User: An arginine on a helix of my target, peptidoglycan lytic exotransglycosylase from Plesiomonas shigelloides, sits among acidic side chains of a 73-residue minibinder.

Target: MKKMQSWLGIAVVALVLAGCAGSQGSHRGPKPNYSSDVLSYRAKQYMPAIKKASRRYNVDEKLITALIQVESSFDPNAISRSNAIGLMQIKRDTAGREVFRVYKNSSGMPSKAYLLNPYNNIDTGTAYLSILRDRQLAGIRHPKSMRYAMMAAYSNGAGALLRSFHPDKKKAIQKINRMSPEQVYSYINQQHNDAQARRYIYKLTTVYNSI

Starting binder: SDRERLAAMNRALDRSVQELQAVAALIKAQRARPGSRTTPEGRRRHRELRRRLEALDAEQDAIEDEIDRIKAE

Here is the predicted structure of the unmutated complex.
């Protein structure tokens, strides 16, 4: 059962699947370009929302931007087969519920309509990144190491990330802190238990570094 | 078994990602060469490498879709 929740975190990595039949994206939408023209044309219109969420939750704008590109190619209407919703591919019952619990003191979860709103989606996904940083990954000292850990935790959950380093959470964080950020990246890219997370961190870091 | 199928798909995903990283390195090296952006030959080589990169990315999406199907069975 706990492993199934880790696998649901993997589904957050599942990008916008090909849209309904008859859409321009009956196959998947425009693919991330791993070179200088990486961002969707749609990206510009969401920069004000990204900047506001970045300021509100103290999360790097480039991280939010890169994440949206990888998750949805800036399609606000993207919905995956596993019901990851919108720009940041948020699942209502995992990341969404956690954000409501922490920031709204609510046991509920965001509605689908709420998450289809681009402003609410970016706010919720960025809030989730802050929860990962401030709670589940607390104790990681180097900012770049924290960024790599946040990337992996967004895709597959912080539990799966930390268990890849050590079965004990405290010792996992200590191990991360004994590594350089470059070693942390390489470890996640090569040693994370889930191949989808290994791909995800490469993909997201490539986009991050190109913007 | 499903465990064996997933292991095979995970290995296929890893191999595809490794090849994509190698192509990305070739693009970086190609961009560092004189004339890479300004000559027809440089632009053609870049397009070829980019098409390869995009094909590998699409292959990886397909592998991940298959992984998700196996898990849902």
């Amino acid at each position: 059962m706990k492993k199934m929740q880790s696998w649901l975190g993997i589904a957050v990595v599942a990008l916008v699947l090909a849209g309904c039949a008859g859409s321009q994206g009956s196959h998947r939408g425009p693919k991330p370009n791993y070179s200088s023209d990486v961002l969707s044309y749609r990206a510009k219109q969401y920069m004000p929302a990204i900047k506001k969420a970045s300021r509100r939750y103290n999360v790097d704008e480039k991280l939010i931007t890169a994440l949206i590109q990888v998750e949805s190619s800036f399609d606000p209407n993207a919905i995956s087969r596993s019901n990851a919703i919108g720009l940041m591919q948020i699942k209502r019952d995992t990341a969404g519920r956690e954000v409501f619990r922490v920031y709204k003191n609510s046991s509920g979860m965001p509605s689908k309509a709420y998450l289809l709103n681009p402003y609410n989606n970016i706010d919720t996904g960025t809030a989730y990144l802050s929860i990962l940083r401030d709670r589940q990954l607390a104790g990681i000292r180097h900012p770049k190491s924290m960024r790599y850990a946040m990337m992996a935790a967004y895709s597959n959950g912080a539990g799966a990330l930390l268990r890849s380093f050590h079965p004990d959470k405290k010792k996992a964080i200590q191990k991360i802190n004994r590594m350089s950020p470059e070693q942390v990246y390489s470890y996640i890219n090569q040693q994370h238990n889930d191949a989808q997370a290994r791909r995800y961190i490469y993909k997201l870091t490539t986009v991050y570094n190109s913007i | 078994s499903d465990r064996e199928r997933l292991a095979a798909m995970n290995r296929a995903l890893d191999r595809s990602v490794q090849e994509l990283q190698a192509v990305a390195a070739l693009i970086k090296a190609q961009r560092a060469r004189p004339g890479s952006r300004t000559t027809p030959e440089g632009r053609r080589r870049h397009r070829e490498l980019r098409r390869r990169l995009e094909a590998l990315d699409a292959e990886q999406d397909a592998i991940e879709d298959e992984i998700d199907r196996i898990k849902a069975e």

How do they meet?

Expert: That arginine, Arg199, forms salt bridges with Asp57, Asp61 and Glu64 on binder helix 2, while binder helix 1 lies along the target from Ala195 to Tyr202. All structures and binding outcomes here are computed predictions, not measurements. The starting binder is our first baseline.

User: On helix 1, binder Asp14 forms a salt bridge with target Arg198. What does Asp14→Ser do?

Expert: Predicted binding is essentially unchanged, and the baseline stays. Serine hydrogen-bonds to Arg198, which may substitute for the charge pair. The pose shifts, with binder Gln21 gaining a hydrogen bond to target Asn189 while binder Asn10 and Ile67 lose their packing.

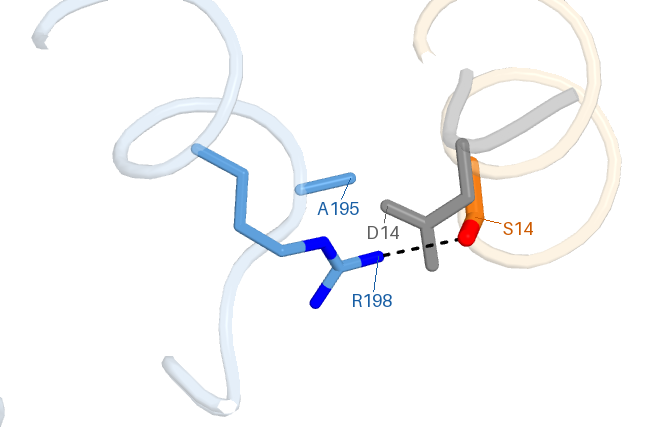
Asp14→Ser, with the old side chain gray, the new one orange, and target Ala195 and Arg198 blue. Throughout, dashed lines are the polar contacts of just the one model drawn; the text goes by what most predictions agree on, which may be fewer bonds.

User: Further along, binder Gln21 rests against target Tyr202. What about Gln21→Asn?

Expert: The predicted loss is large, and no reliable pose emerges. Asparagine is one carbon shorter, so it may fail to reach the ring.

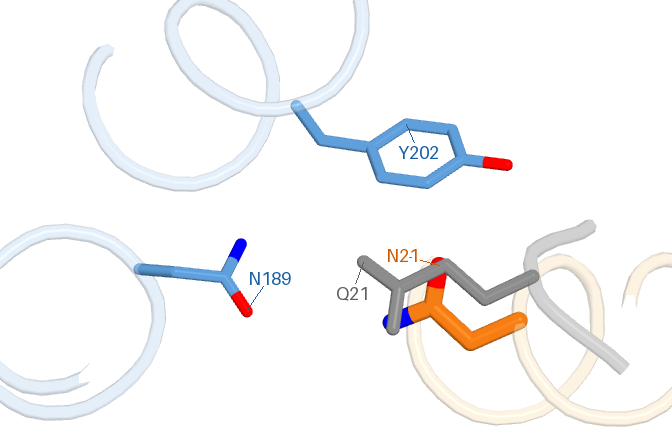
Gln21→Asn with target Asn189 and Tyr202.

User: Binder Asp65, on helix 2, has no stable target contact. And Asp65→Arg?

Expert: This swap is predicted to be tolerated, but is not carried forward. Arginine finds no lasting partner either, probably why the charge matters little. In a shifted pose, binder Asp68 hydrogen-bonds to target Gln196.

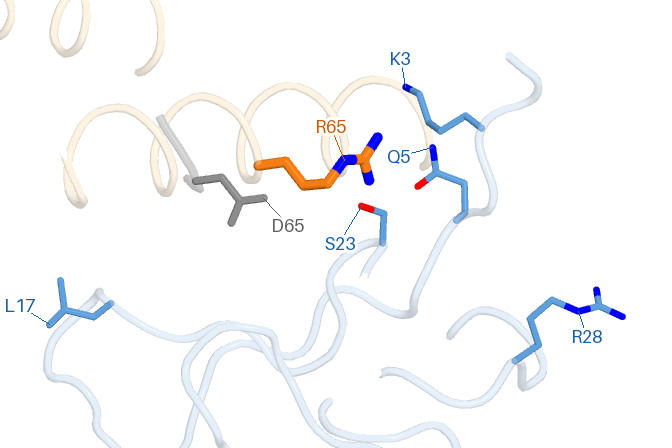
Asp65→Arg with target Lys3, Gln5, Leu17, Ser23 and Arg28.

User: How does Asn10→Leu fare, where helix 1 meets target Ala195?

Expert: Predicted binding is reduced. The binder adopts a different pose, with leucine only grazing target Asp194, Ala195 and Gln196. This partly polar patch may suit an amide better.

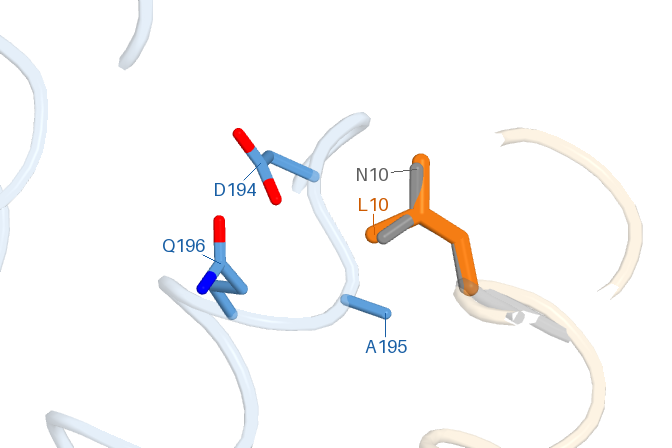
Asn10→Leu with target Asp194, Ala195 and Gln196, the old binder overlaid on the new pose.

User: A turn later, binder Leu13 lies against target Ala195 and Gln196. What happens with Leu13→Asn?

Expert: The predicted effect is strongly negative, leaving no convincing placement. A shorter, polar side chain probably cannot supply leucine's nonpolar packing against the target helix.

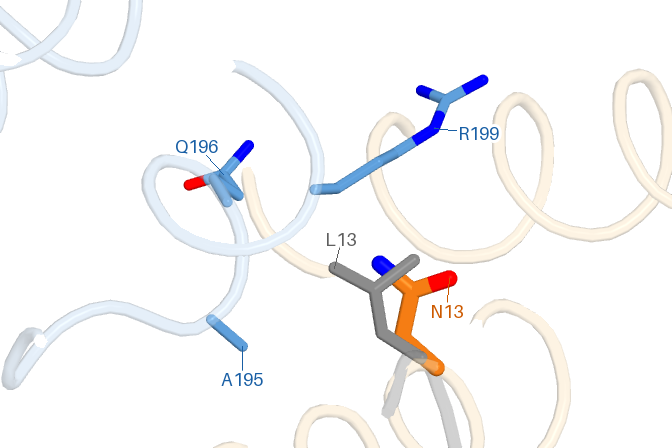
Leu13→Asn overlaid on the baseline pose, with target Ala195, Gln196 and Arg199.

User: Near the end of helix 2, binder Lys71 just brushes target Gln196. What of Lys71→Ser?

Expert: It gives a predicted loss. The pose shifts and serine makes no steady contact, perhaps because it lacks lysine's reach or charge.

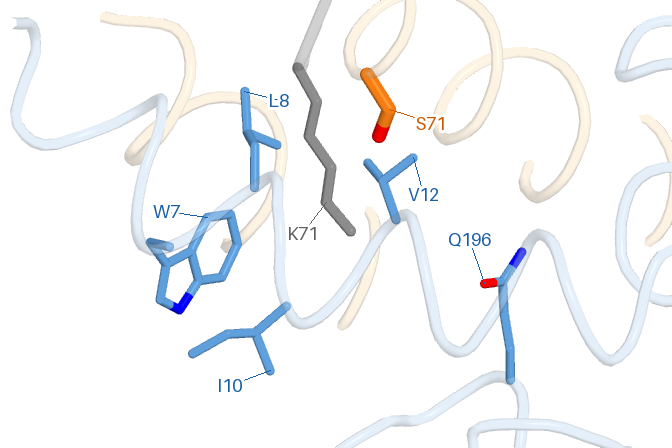
Lys71→Ser with target Trp7, Leu8, Ile10, Val12 and Gln196.

User: And Lys71→Ile, at that same light contact?

Expert: Predicted binding is sharply reduced, with no dependable pose. Isoleucine has no polar tip to offer target Gln196, which may contribute.

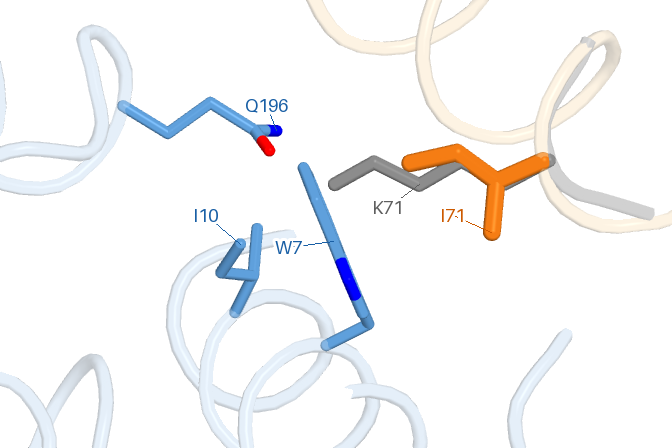
Lys71→Ile overlaid on the baseline pose, with target Trp7, Ile10 and Gln196.

User: What about Lys71→Leu?

Expert: This too is predicted to be severely damaging, and the pose is uncertain. Leucine suits helices, so isoleucine's branching near the backbone is unlikely to be the whole explanation. These mutants suggest a preference for a long, polar side chain, though lysine's faint contact does not explain such large effects.

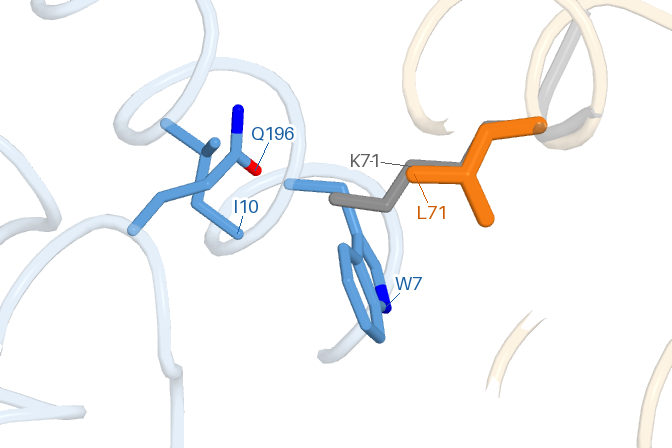
Lys71→Leu overlaid on the baseline pose, with target Trp7, Ile10 and Gln196.

User: Binder Asp61 pairs with target Arg199. What does Asp61→Lys do?

Expert: The predicted effect is negative. The binder docks differently, with lysine hydrogen-bonding to the backbone of target Val70. Replacing attraction with repulsion at Arg199 plausibly disfavors the original arrangement.

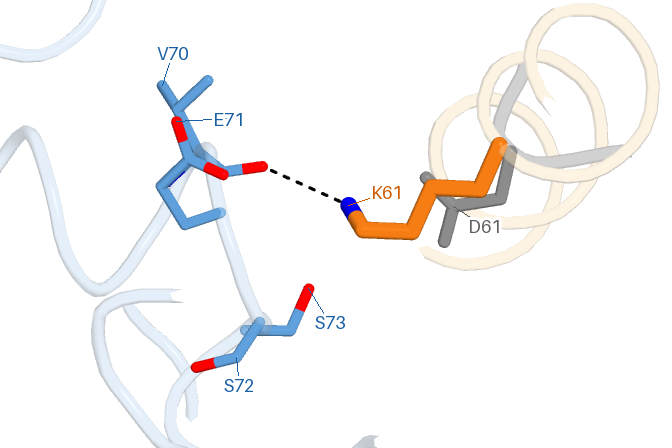
Asp61→Lys with target Val70, Glu71, Ser72 and Ser73, the old binder overlaid on the new pose.

User: Binder Glu64 leans on target Gln196 and Arg199, forming a salt bridge with the latter. How about Glu64→Pro?

Expert: There is a large predicted loss, and the mutant cannot be placed reliably. Proline removes the charge and, lacking a backbone amide hydrogen, probably also distorts helix 2.

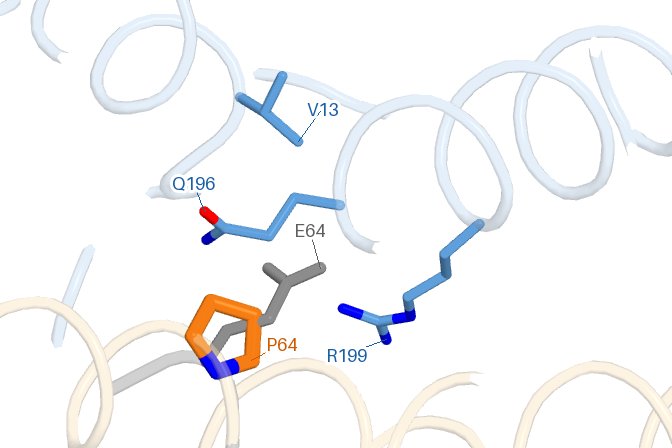
Glu64→Pro overlaid on the baseline pose, with target Val13, Gln196 and Arg199.

User: On helix 2, binder Leu53 touches target Tyr34. What happens with Leu53→Tyr?

Expert: Predicted binding is improved, and this mutant becomes the baseline. The tyrosine has no stable target contact, so its own interactions do not explain the result. The pose shifts and binder Asp68 hydrogen-bonds to target Gln196, but that bond also appears with Asp65→Arg, without a predicted gain.

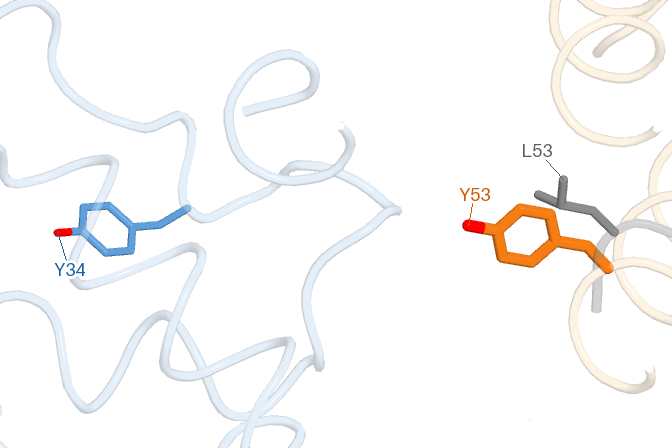
Leu53→Tyr with target Tyr34.

User: On helix 1, binder Val17 sits against target Arg199. What does Val17→Leu do on this baseline?

Expert: It is predicted to be advantageous and joins Tyr53 in the baseline. Leucine spans target Arg198, Arg199 and Tyr202, its extra reach probably filling space between the arginines' nonpolar stems and the ring. As the pose shifts, binder Asp57 loses its salt bridge to target Lys203, and the Asp68 hydrogen bond goes too.

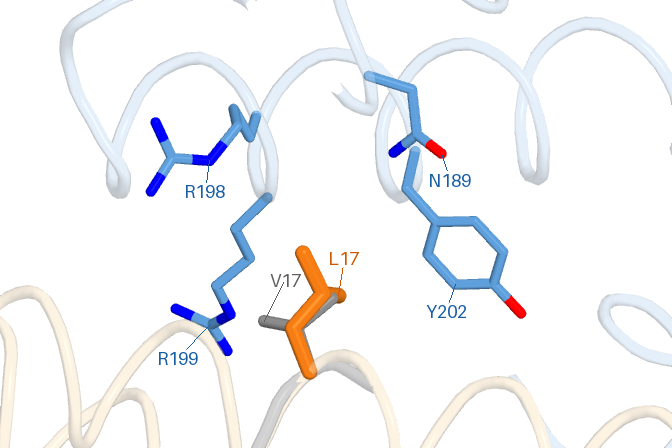
Val17→Leu with target Asn189, Arg198, Arg199 and Tyr202, the old binder overlaid on the new pose.

User: Binder Leu13 still contacts target Ala195 and Gln196. How does Leu13→Ile fare?

Expert: The swap brings a predicted loss, so leucine stays. Isoleucine meets target Ala195 and Arg199 in a shifted pose. Binder Asp57 regains target Lys203, but binder Leu17 leaves target Arg198. Shape seems to matter here as well as hydrophobicity.

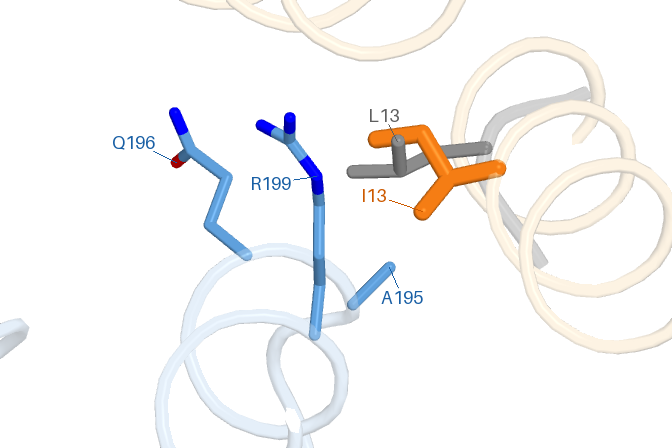
Leu13→Ile with target Ala195, Gln196 and Arg199.

User: Binder Leu20, on helix 1, rests on target Tyr202. What about Leu20→Tyr?

Expert: Predicted binding is reduced. The new ring still contacts Tyr202, and binder Asp57 again pairs with target Lys203, but the pose shifts, possibly to accommodate the bulk.

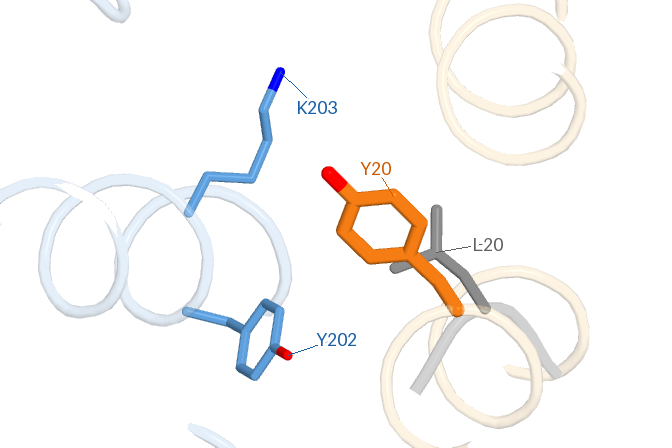
Leu20→Tyr with target Tyr202 and Lys203.

User: And Leu20→Gln, at the same contact?

Expert: The predicted effect is positive, and Gln20 enters the baseline. Glutamine keeps the contact with target Tyr202, while binder Tyr53 now packs against that residue and hydrogen-bonds to it. A slim, flexible side chain may leave room for the tyrosines to meet.

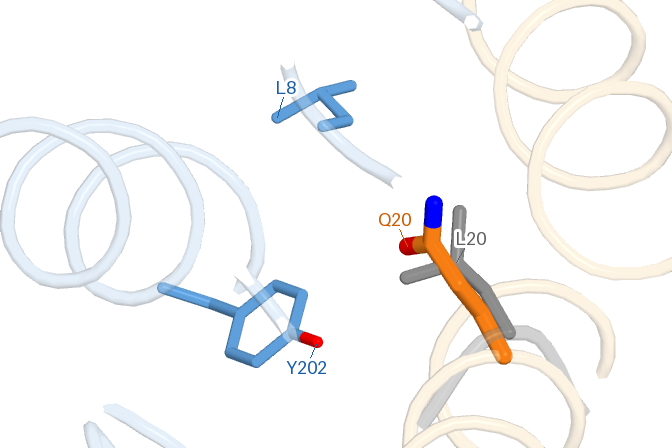
Leu20→Gln with target Leu8 and Tyr202.

User: Binder Glu64 still touches target Gln196 and pairs with Arg199. What does Glu64→Arg do?

Expert: It is predicted to be highly damaging, with no trustworthy pose. A positive charge likely repels Arg199. Since arginine suits helices, this suggests that the acid itself matters, whatever proline does to the backbone.

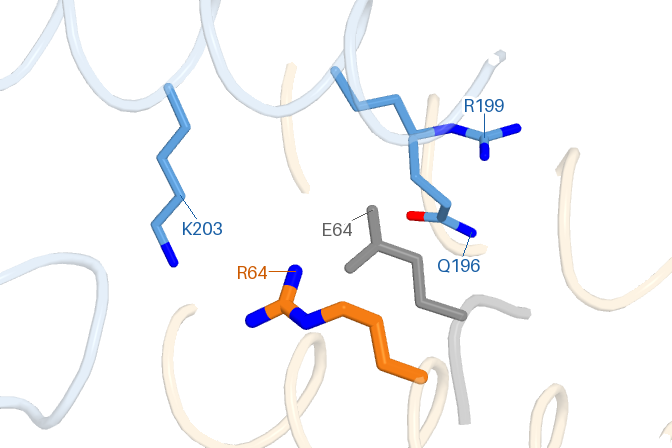
Glu64→Arg with target Gln196, Arg199 and Lys203.

User: Which design is best overall?

Expert: The one carrying Val17→Leu + Leu20→Gln + Leu53→Tyr, with a large predicted gain over the start and a confidently modelled interface.

Final binder: SDRERLAAMNRALDRSLQEQQAVAALIKAQRARPGSRTTPEGRRRHRELRRRYEALDAEQDAIEDEIDRIKAE

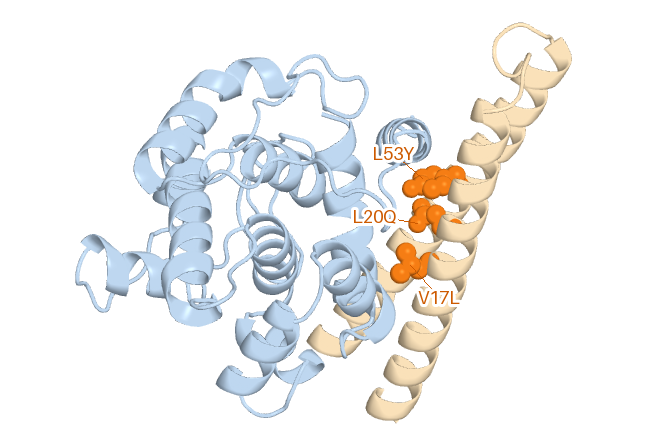
The final complex, with the target pale blue, the binder pale orange and the side chains that differ from the start as orange spheres.

User: So what does this target want from a binder?

Expert: The predictions favor surrounding target Arg199 with acids at binder positions 57, 61 and 64, supported by a hydrogen bond from binder Gln60. They also favor leucines on helix 1, at position 13 against target Ala195 and Gln196 and at position 17 across target Arg198, Arg199 and Tyr202.

Around target Tyr202, they favor side chains that combine packing with polarity: binder Gln20, Gln21 and Tyr53. At the edge, binder Asn10 is worth keeping, as is Lys71, which hydrogen-bonds to target Gln196 in the final model. Binder position 14 accepts serine, and position 65 accepts a reversed charge.

In the binder, the predictions argue against positive charges at 61 or 64, proline at 64, asparagine or isoleucine at 13, a bulky ring at 20, a shorter amide at 21, leucine at 10, and short or hydrophobic side chains at 71.